# Fitting a minibinder to a lipocalin-like surface

How does a protein grip a surface with few large side chains to hold? This site, on a lipocalin-like domain-containing protein from Pseudomonadaceae, consists largely of strands rich in glycine, serine and threonine, bordered by loops carrying aspartates and aromatic rings. A binder must fit closely while compensating polar groups for the water it displaces.

Target sequence: MTDLENQLLGQWRKSTSPACAAKYASSLRFDANGLYSGTPEVPGGFTWWDSGTWHIESPGRVTLSTANDALVSYGYSLDADGLTFTDPSGCRFSYRREH

Starting minibinder, 84 residues: NRVIELFLEAIRSDKPQSRETTRYAVESPEHRDELIKIAREHGLNVTEIKEGRAYVFTNKNGRNIAFLNFIANEPDKWRIYLFQ

Folding the sequences together gives this model.
Amino acid sequence: MTDLENQLLGQWRKSTSPACAAKYASSLRFDANGLYSGTPEVPGGFTWWDSGTWHIESPGRVTLSTANDALVSYGYSLDADGLTFTDPSGCRFSYRREH
Amino acid sequence: NRVIELFLEAIRSDKPQSRETTRYAVESPEHRDELIKIAREHGLNVTEIKEGRAYVFTNKNGRNIAFLNFIANEPDKWRIYLFQ
């Protein structure tokens, strides 16, 4: 249980990006201090996940602050080095952990 | 004003660090500047990110006090997230 809140820590690189997920970062980092950072797919472009706050809301749910001024709850599942998010509209997209 | 008072309370809090935050509107660029000034006056570490579009305020022990963020679609709108 103590590791639940730390499951997402570290660096992630997007591995699947359907069109509905273009607004989410291509690269992500979740920090222990409660901040995340991400980069857009295009240099100088836009992402909802450029930087903000994050916390585990409950098992399989994470809340991020987005660039458009929202606290958004996302579903997630973690399998080895694979991390899959589901956004509120049902969009599914995935990352792989970087070592 | 109320957000400034809440920020001062957060600076003085000895609560355990939490990643959960409470979000408040920052009503003007002047209030944004005042929050930054208050953070510096109270000895917080002020880290500027996103080329001045966000700030992280931490105390001397590395505890996050607040995240101050510019809203991308609203040029003069800011939010401050106070860590609980």

Every structure and every shift in binding here is predicted, not measured. Each design is made from and compared with the best so far, called the parent. Target residues are labelled as such; all others belong to the binder.

## 1. K50->W + Y81->H

Loop residue K50 forms a salt bridge with target D50 and a hydrogen bond with target S51. Y81, on strand 5, rests against target T53, S65 and L71. Should this be considered a gain-of-binding variant?

Result: No, it is predicted to lose binding heavily. No reliable complex emerges, and either the lost charge or the smaller ring at 81 could be responsible.

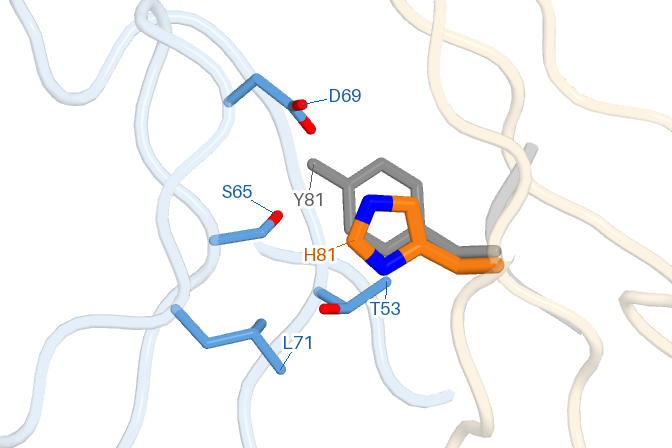
Y81->H beside target T53, S65, D69 and L71, with the old side chain gray, the new one orange and target residues blue. Each close-up shows one of several predicted models, with close polar atoms joined by dashes; the text follows the consensus of the predictions, so the two can differ.

## 2. R79->E + F83->I

On strand 5, R79 pairs with target D69, while F83 touches target G34. Should you worry that these changes might wreck binding?

Result: Yes, binding is predicted to worsen sharply, leaving the binder's placement uncertain. Glutamate may repel the aspartate, but the two effects cannot be separated.

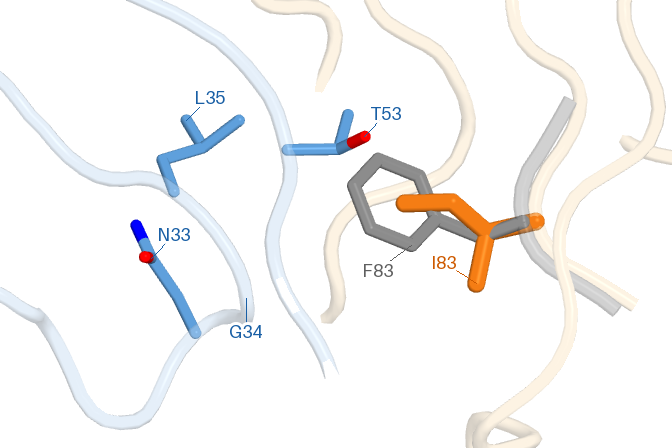
F83->I overlaid on the parent's pose, with target N33, G34, L35 and T53.

## 3. K50->L + N64->D

K50 engages target D50 and S51, and loop residue N64 hydrogen-bonds to the backbone of target N33. How would you describe the impact of these changes?

Result: Strongly negative, most likely, with no dependable binding mode predicted. Removing a positive charge and adding a negative one may both suit this acidic site poorly.

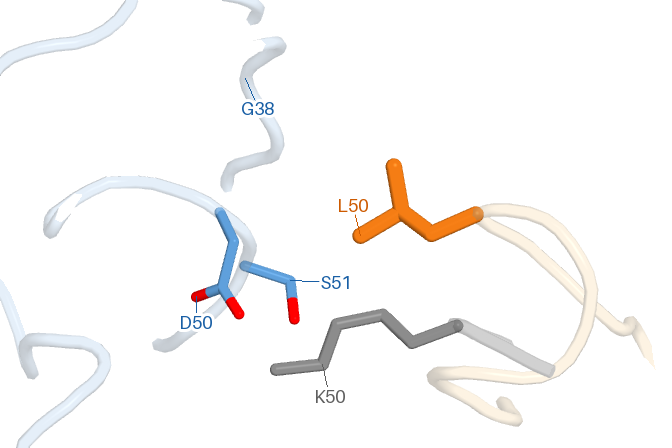
K50->L near target G38, D50 and S51.

## 4. K50->H

Here only the lysine paired with target D50 changes. Does this variant bind more tightly than the parent?

Result: No; predicted binding is weaker. H50 hydrogen-bonds to target D50 and S51, but the salt bridge disappears. A mostly neutral ring seems an incomplete substitute for lysine's charge.

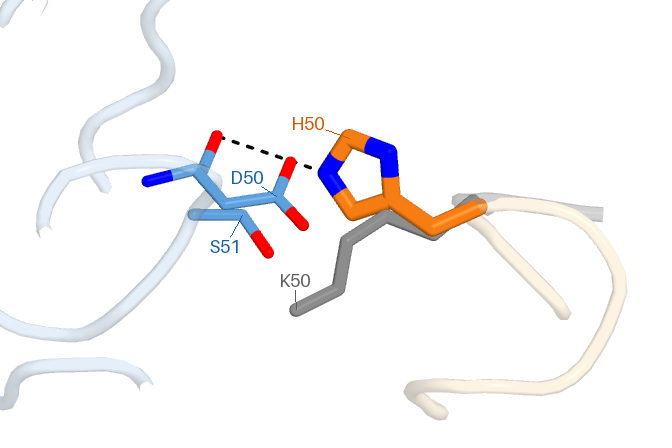
K50->H with target D50 and S51.

## 5. K50->N

A short, neutral amide replaces the same lysine beside target D50 and S51. Does this count as a gain-of-binding variant?

Result: No, it loses binding in the prediction. N50 keeps a hydrogen bond to target S51, R53 now pairs with target D50, and F67 reaches target S51. These adjustments apparently fall short of replacing lysine in this parent.

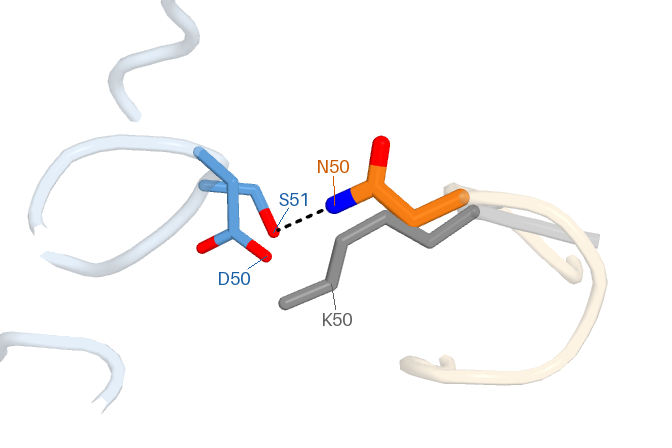
K50->N with target D50 and S51.

## 6. F83->L

The ring of F83 lies against target G34. Is there reason to fear that leucine might wreck binding?

Result: Yes, predicted binding is far worse, and the complex is poorly defined. A flat ring may cover the backbone exposed at glycine better than a branched chain, though so modest a contact hardly explains the size of the loss.

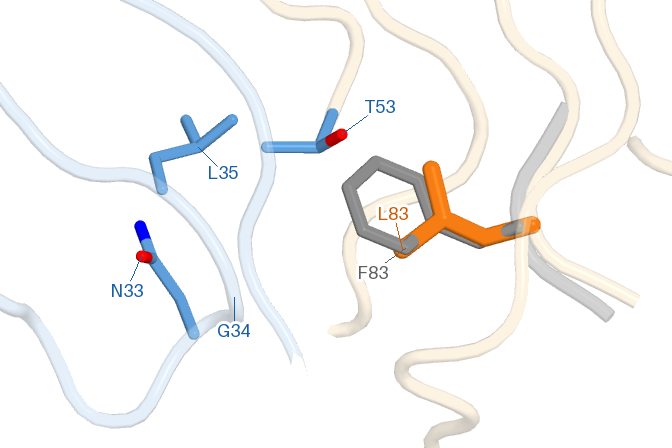
F83->L overlaid on the parent's pose, with target N33, G34, L35 and T53.

## 7. N64->W + A72->M

N64 bonds to the backbone of target N33. In another loop, A72 touches target A67, and their backbones share a hydrogen bond. What impact would you expect from enlarging both?

Result: Positive, according to the prediction, and this design becomes the parent. W64 leans on target A32 and N33 without the old hydrogen bond. M72 keeps the backbone bond and reaches target F46. Elsewhere, R19 trades hydrogen bonds to target E5 and N6 for a salt bridge with that glutamate, and K50 gains a hydrogen bond to target S37. Extra nonpolar burial may help, but this design cannot credit either change alone.

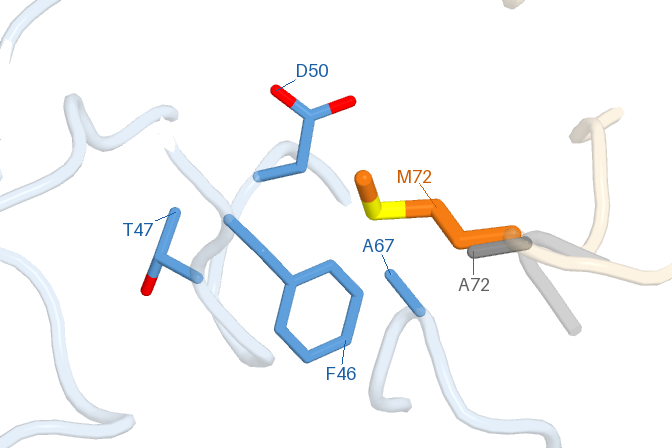
A72->M among target F46, T47, D50 and A67.

## 8. R53->K + F83->L

In the new parent, R53 on strand 3 forms a salt bridge with target D50, and F83 contacts target L35. Does this variant hold the target more tightly?

Result: No; computed binding is much weaker, with no trustworthy arrangement of the chains. F83->L could suffice, given design 6, so the effect of R53->K remains unknown.

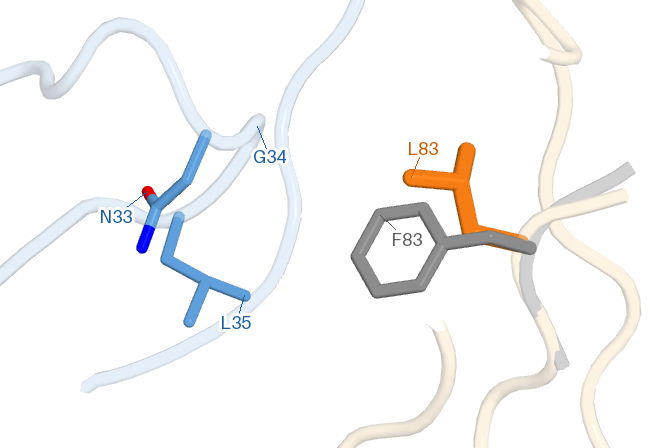
F83->L overlaid on the parent's pose, with target N33, G34 and L35.

## 9. R23->L + K50->R

R23, on strand 1, pairs with target D69 and touches target L71. Besides its salt bridge, K50 hydrogen-bonds to target S37 and the backbone of target G38 and D50. Should we call this a gain-of-binding variant?

Result: No, a large loss is predicted, and the new contacts are unclear. Leucine gives up a salt bridge, while arginine's broad tip may not fit where lysine's does. Either could matter.

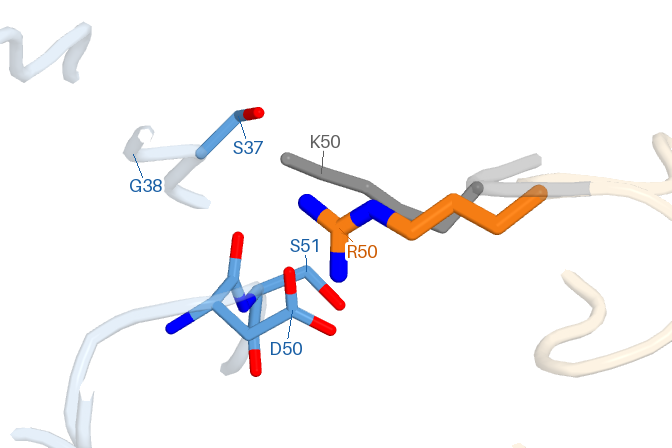
K50->R overlaid on the parent's pose, with target S37, G38, D50 and S51.

## 10. R79->I

R79 forms a salt bridge with target D69. Should swapping it for isoleucine worry you?

Result: Yes, binding is expected to fall steeply, and the binder finds no convincing position. Isoleucine generally suits strands, but is probably too short and nonpolar to engage this aspartate.

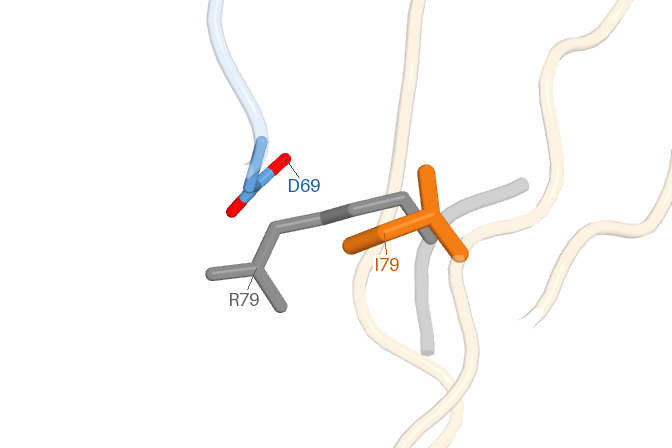
R79->I beside target D69.

## 11. R23->F + R79->Y

Both arginines pair with target D69, and R23 also meets target L71. How would you describe the impact of making both aromatic?

Result: Very negative, most likely, as no reliable complex is modelled. Target D69 loses these charged partners together, although replacing R79 might be enough to explain the drop.

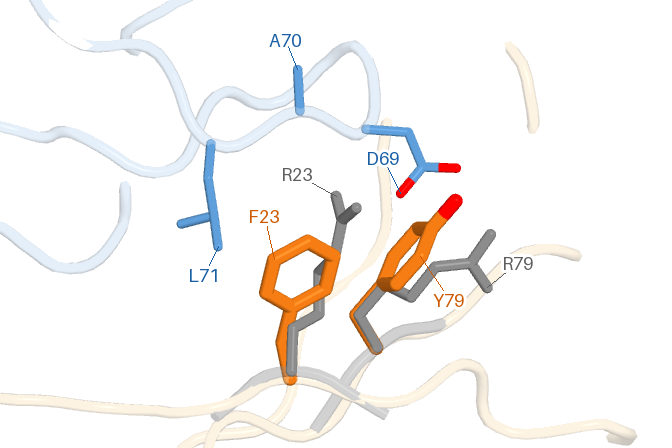
R23->F + R79->Y overlaid on the parent's pose, with target D69, A70 and L71.

## 12. R23->T

This change shortens the side chain that reaches target D69 and L71. Is binding tighter than the parent's?

Result: No; it is predicted to be weaker. T23 makes no lasting contact with the target, so it seems to offer nothing in exchange for arginine's interactions.

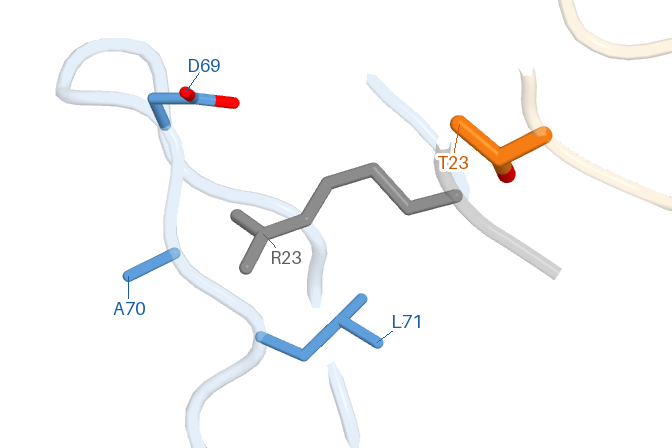
R23->T with target D69, A70 and L71.

## 13. R23->Y

Tyrosine now replaces that arginine beside target D69 and L71. Should this be considered a gain-of-binding variant?

Result: Yes, it gains predicted binding and becomes the parent. Y23 lies against target A70 and L71. R79 exchanges its salt bridge for a hydrogen bond to the backbone of target D69, and M72 reaches target W48. Position 23 apparently can do without charge if it supplies enough contact surface.

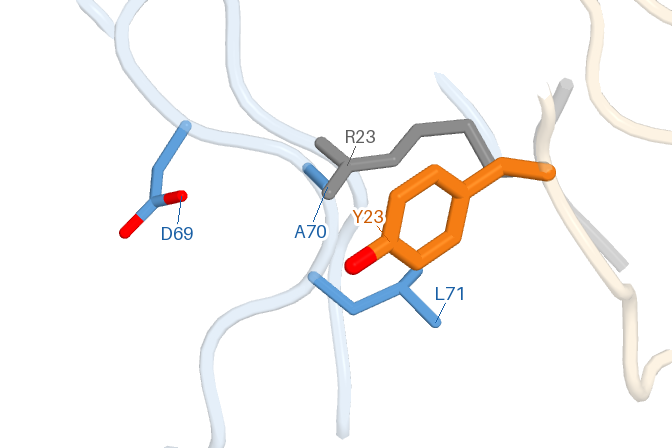
R23->Y with target D69, A70 and L71.

## 14. Y23->R + K50->N

Y23 covers target A70 and L71, while K50 links target S37, G38 and D50. Should you worry about replacing both?

Result: No, predicted binding stays about the same, and the parent is kept. R23 regains its salt bridge with target D69, N50 hydrogen-bonds to target D50, and N69 bonds to target S51. Earlier comparisons disfavor each change separately; the new bonds may compensate, but the contacts do not fully explain the tie.

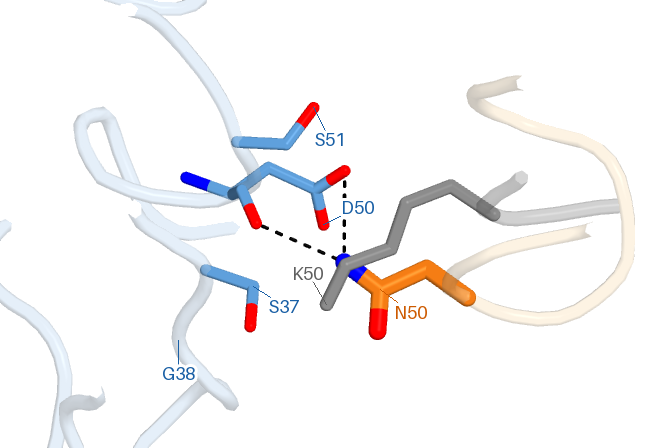
K50->N with target S37, G38, D50 and S51.

## 15. R79->H

R79 now bonds to the backbone of target D69 and touches target A70. What impact does histidine have?

Result: Strongly negative, by prediction, with the binding mode unresolved. This parent has no salt bridge here to lose, which suggests that arginine's reach and hydrogen bonding matter too.

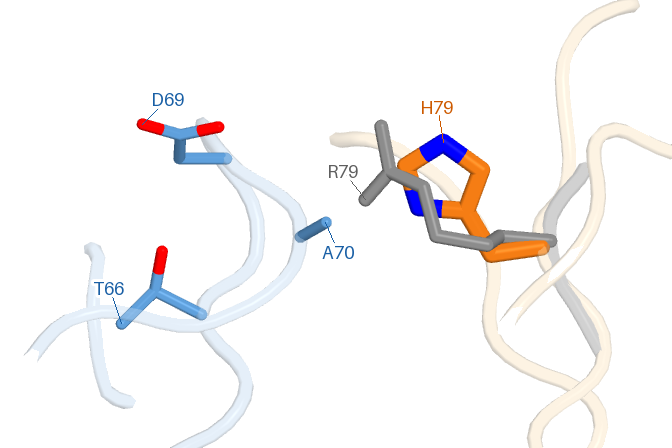
R79->H overlaid on the parent's pose, with target T66, D69 and A70.

## 16. R19->L + K50->R

Loop residue R19 stretches across target A32, G34, W54 and H55, bonding to the alanine's backbone and pairing with target E5. K50 holds its network around target D50. Does this variant bind more tightly than the parent?

Result: No; modelled binding is far weaker, and no clear docking emerges. Leucine cannot reproduce R19's polar bonds, but K50->R, also present in design 9, may share the blame.

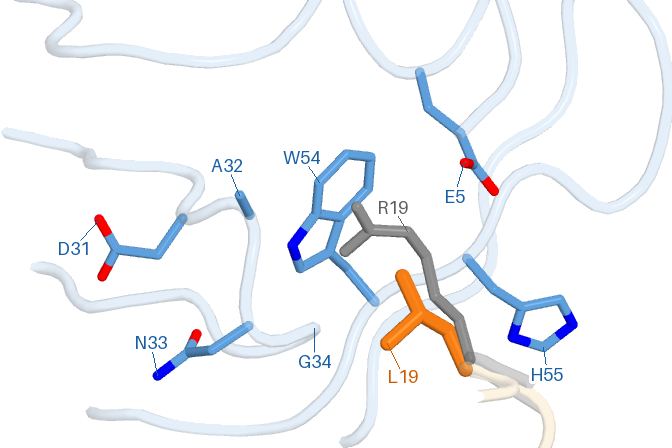
R19->L overlaid on the parent's pose, with target E5, D31, A32, N33, G34, W54 and H55.

## 17. W64->N

In this parent, W64 touches target A32, N33 and G34 and bonds to the backbone of target N33. Does restoring asparagine give a gain-of-binding variant?

Result: Yes, a large gain is predicted, and the change is kept. N64 retains just the backbone bond, while R19 drops its salt bridge and again hydrogen-bonds to target N6 and the backbone of target E5. The smaller residue may let R19 settle more favorably. This also suggests that M72 drives the gain in design 7, though it is never tested alone.

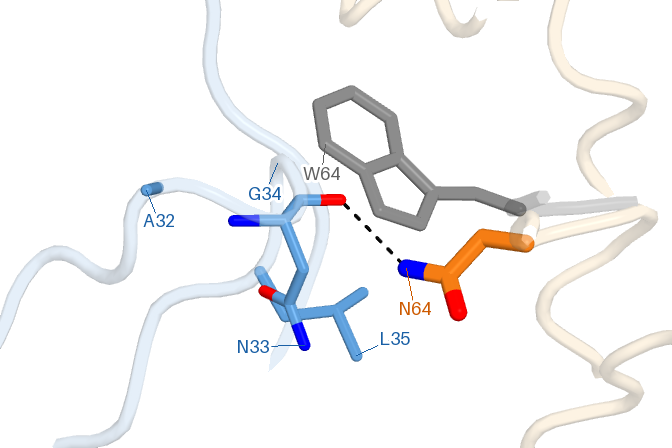
W64->N with target A32, N33, G34 and L35.

## What this target wants

Design 17 ranks best overall. It differs from the start by R23->Y + A72->M and is predicted to bind far better, with a confidently modelled interface.

Final sequence: NRVIELFLEAIRSDKPQSRETTYYAVESPEHRDELIKIAREHGLNVTEIKEGRAYVFTNKNGRNIAFLNFIMNEPDKWRIYLFQ

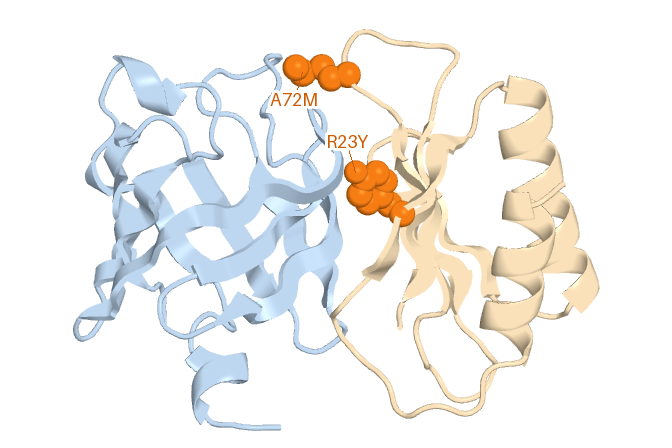
The final complex, with the target pale blue, the binder pale orange and side chains that differ from the start as orange spheres.

The predictions favor aromatic and nonpolar cover for the target's strands. F67, Y81 and F83 gather around target T53, and Y23 covers target A70 and L71. Position 83 appears to need its ring, whereas support for F67 and Y81 comes mainly from contacts. At 72, a long, flexible methionine reaches target F46 and W48 while preserving the backbone bond.

Around this core, they favor well-placed hydrogen-bond donors: arginine at 79 for target D69, a compact asparagine at 64 for target N33, and lysine at 50 for target D50, though design 14 shows some latitude there. R19 and R53 also look worth keeping, but neither is changed alone.

The predictions argue against leucine at 83, isoleucine or histidine at 79, a short threonine at 23 and bulky tryptophan at 64. Added acidic residues and arginine at 50 also look risky, on the weaker evidence of paired changes.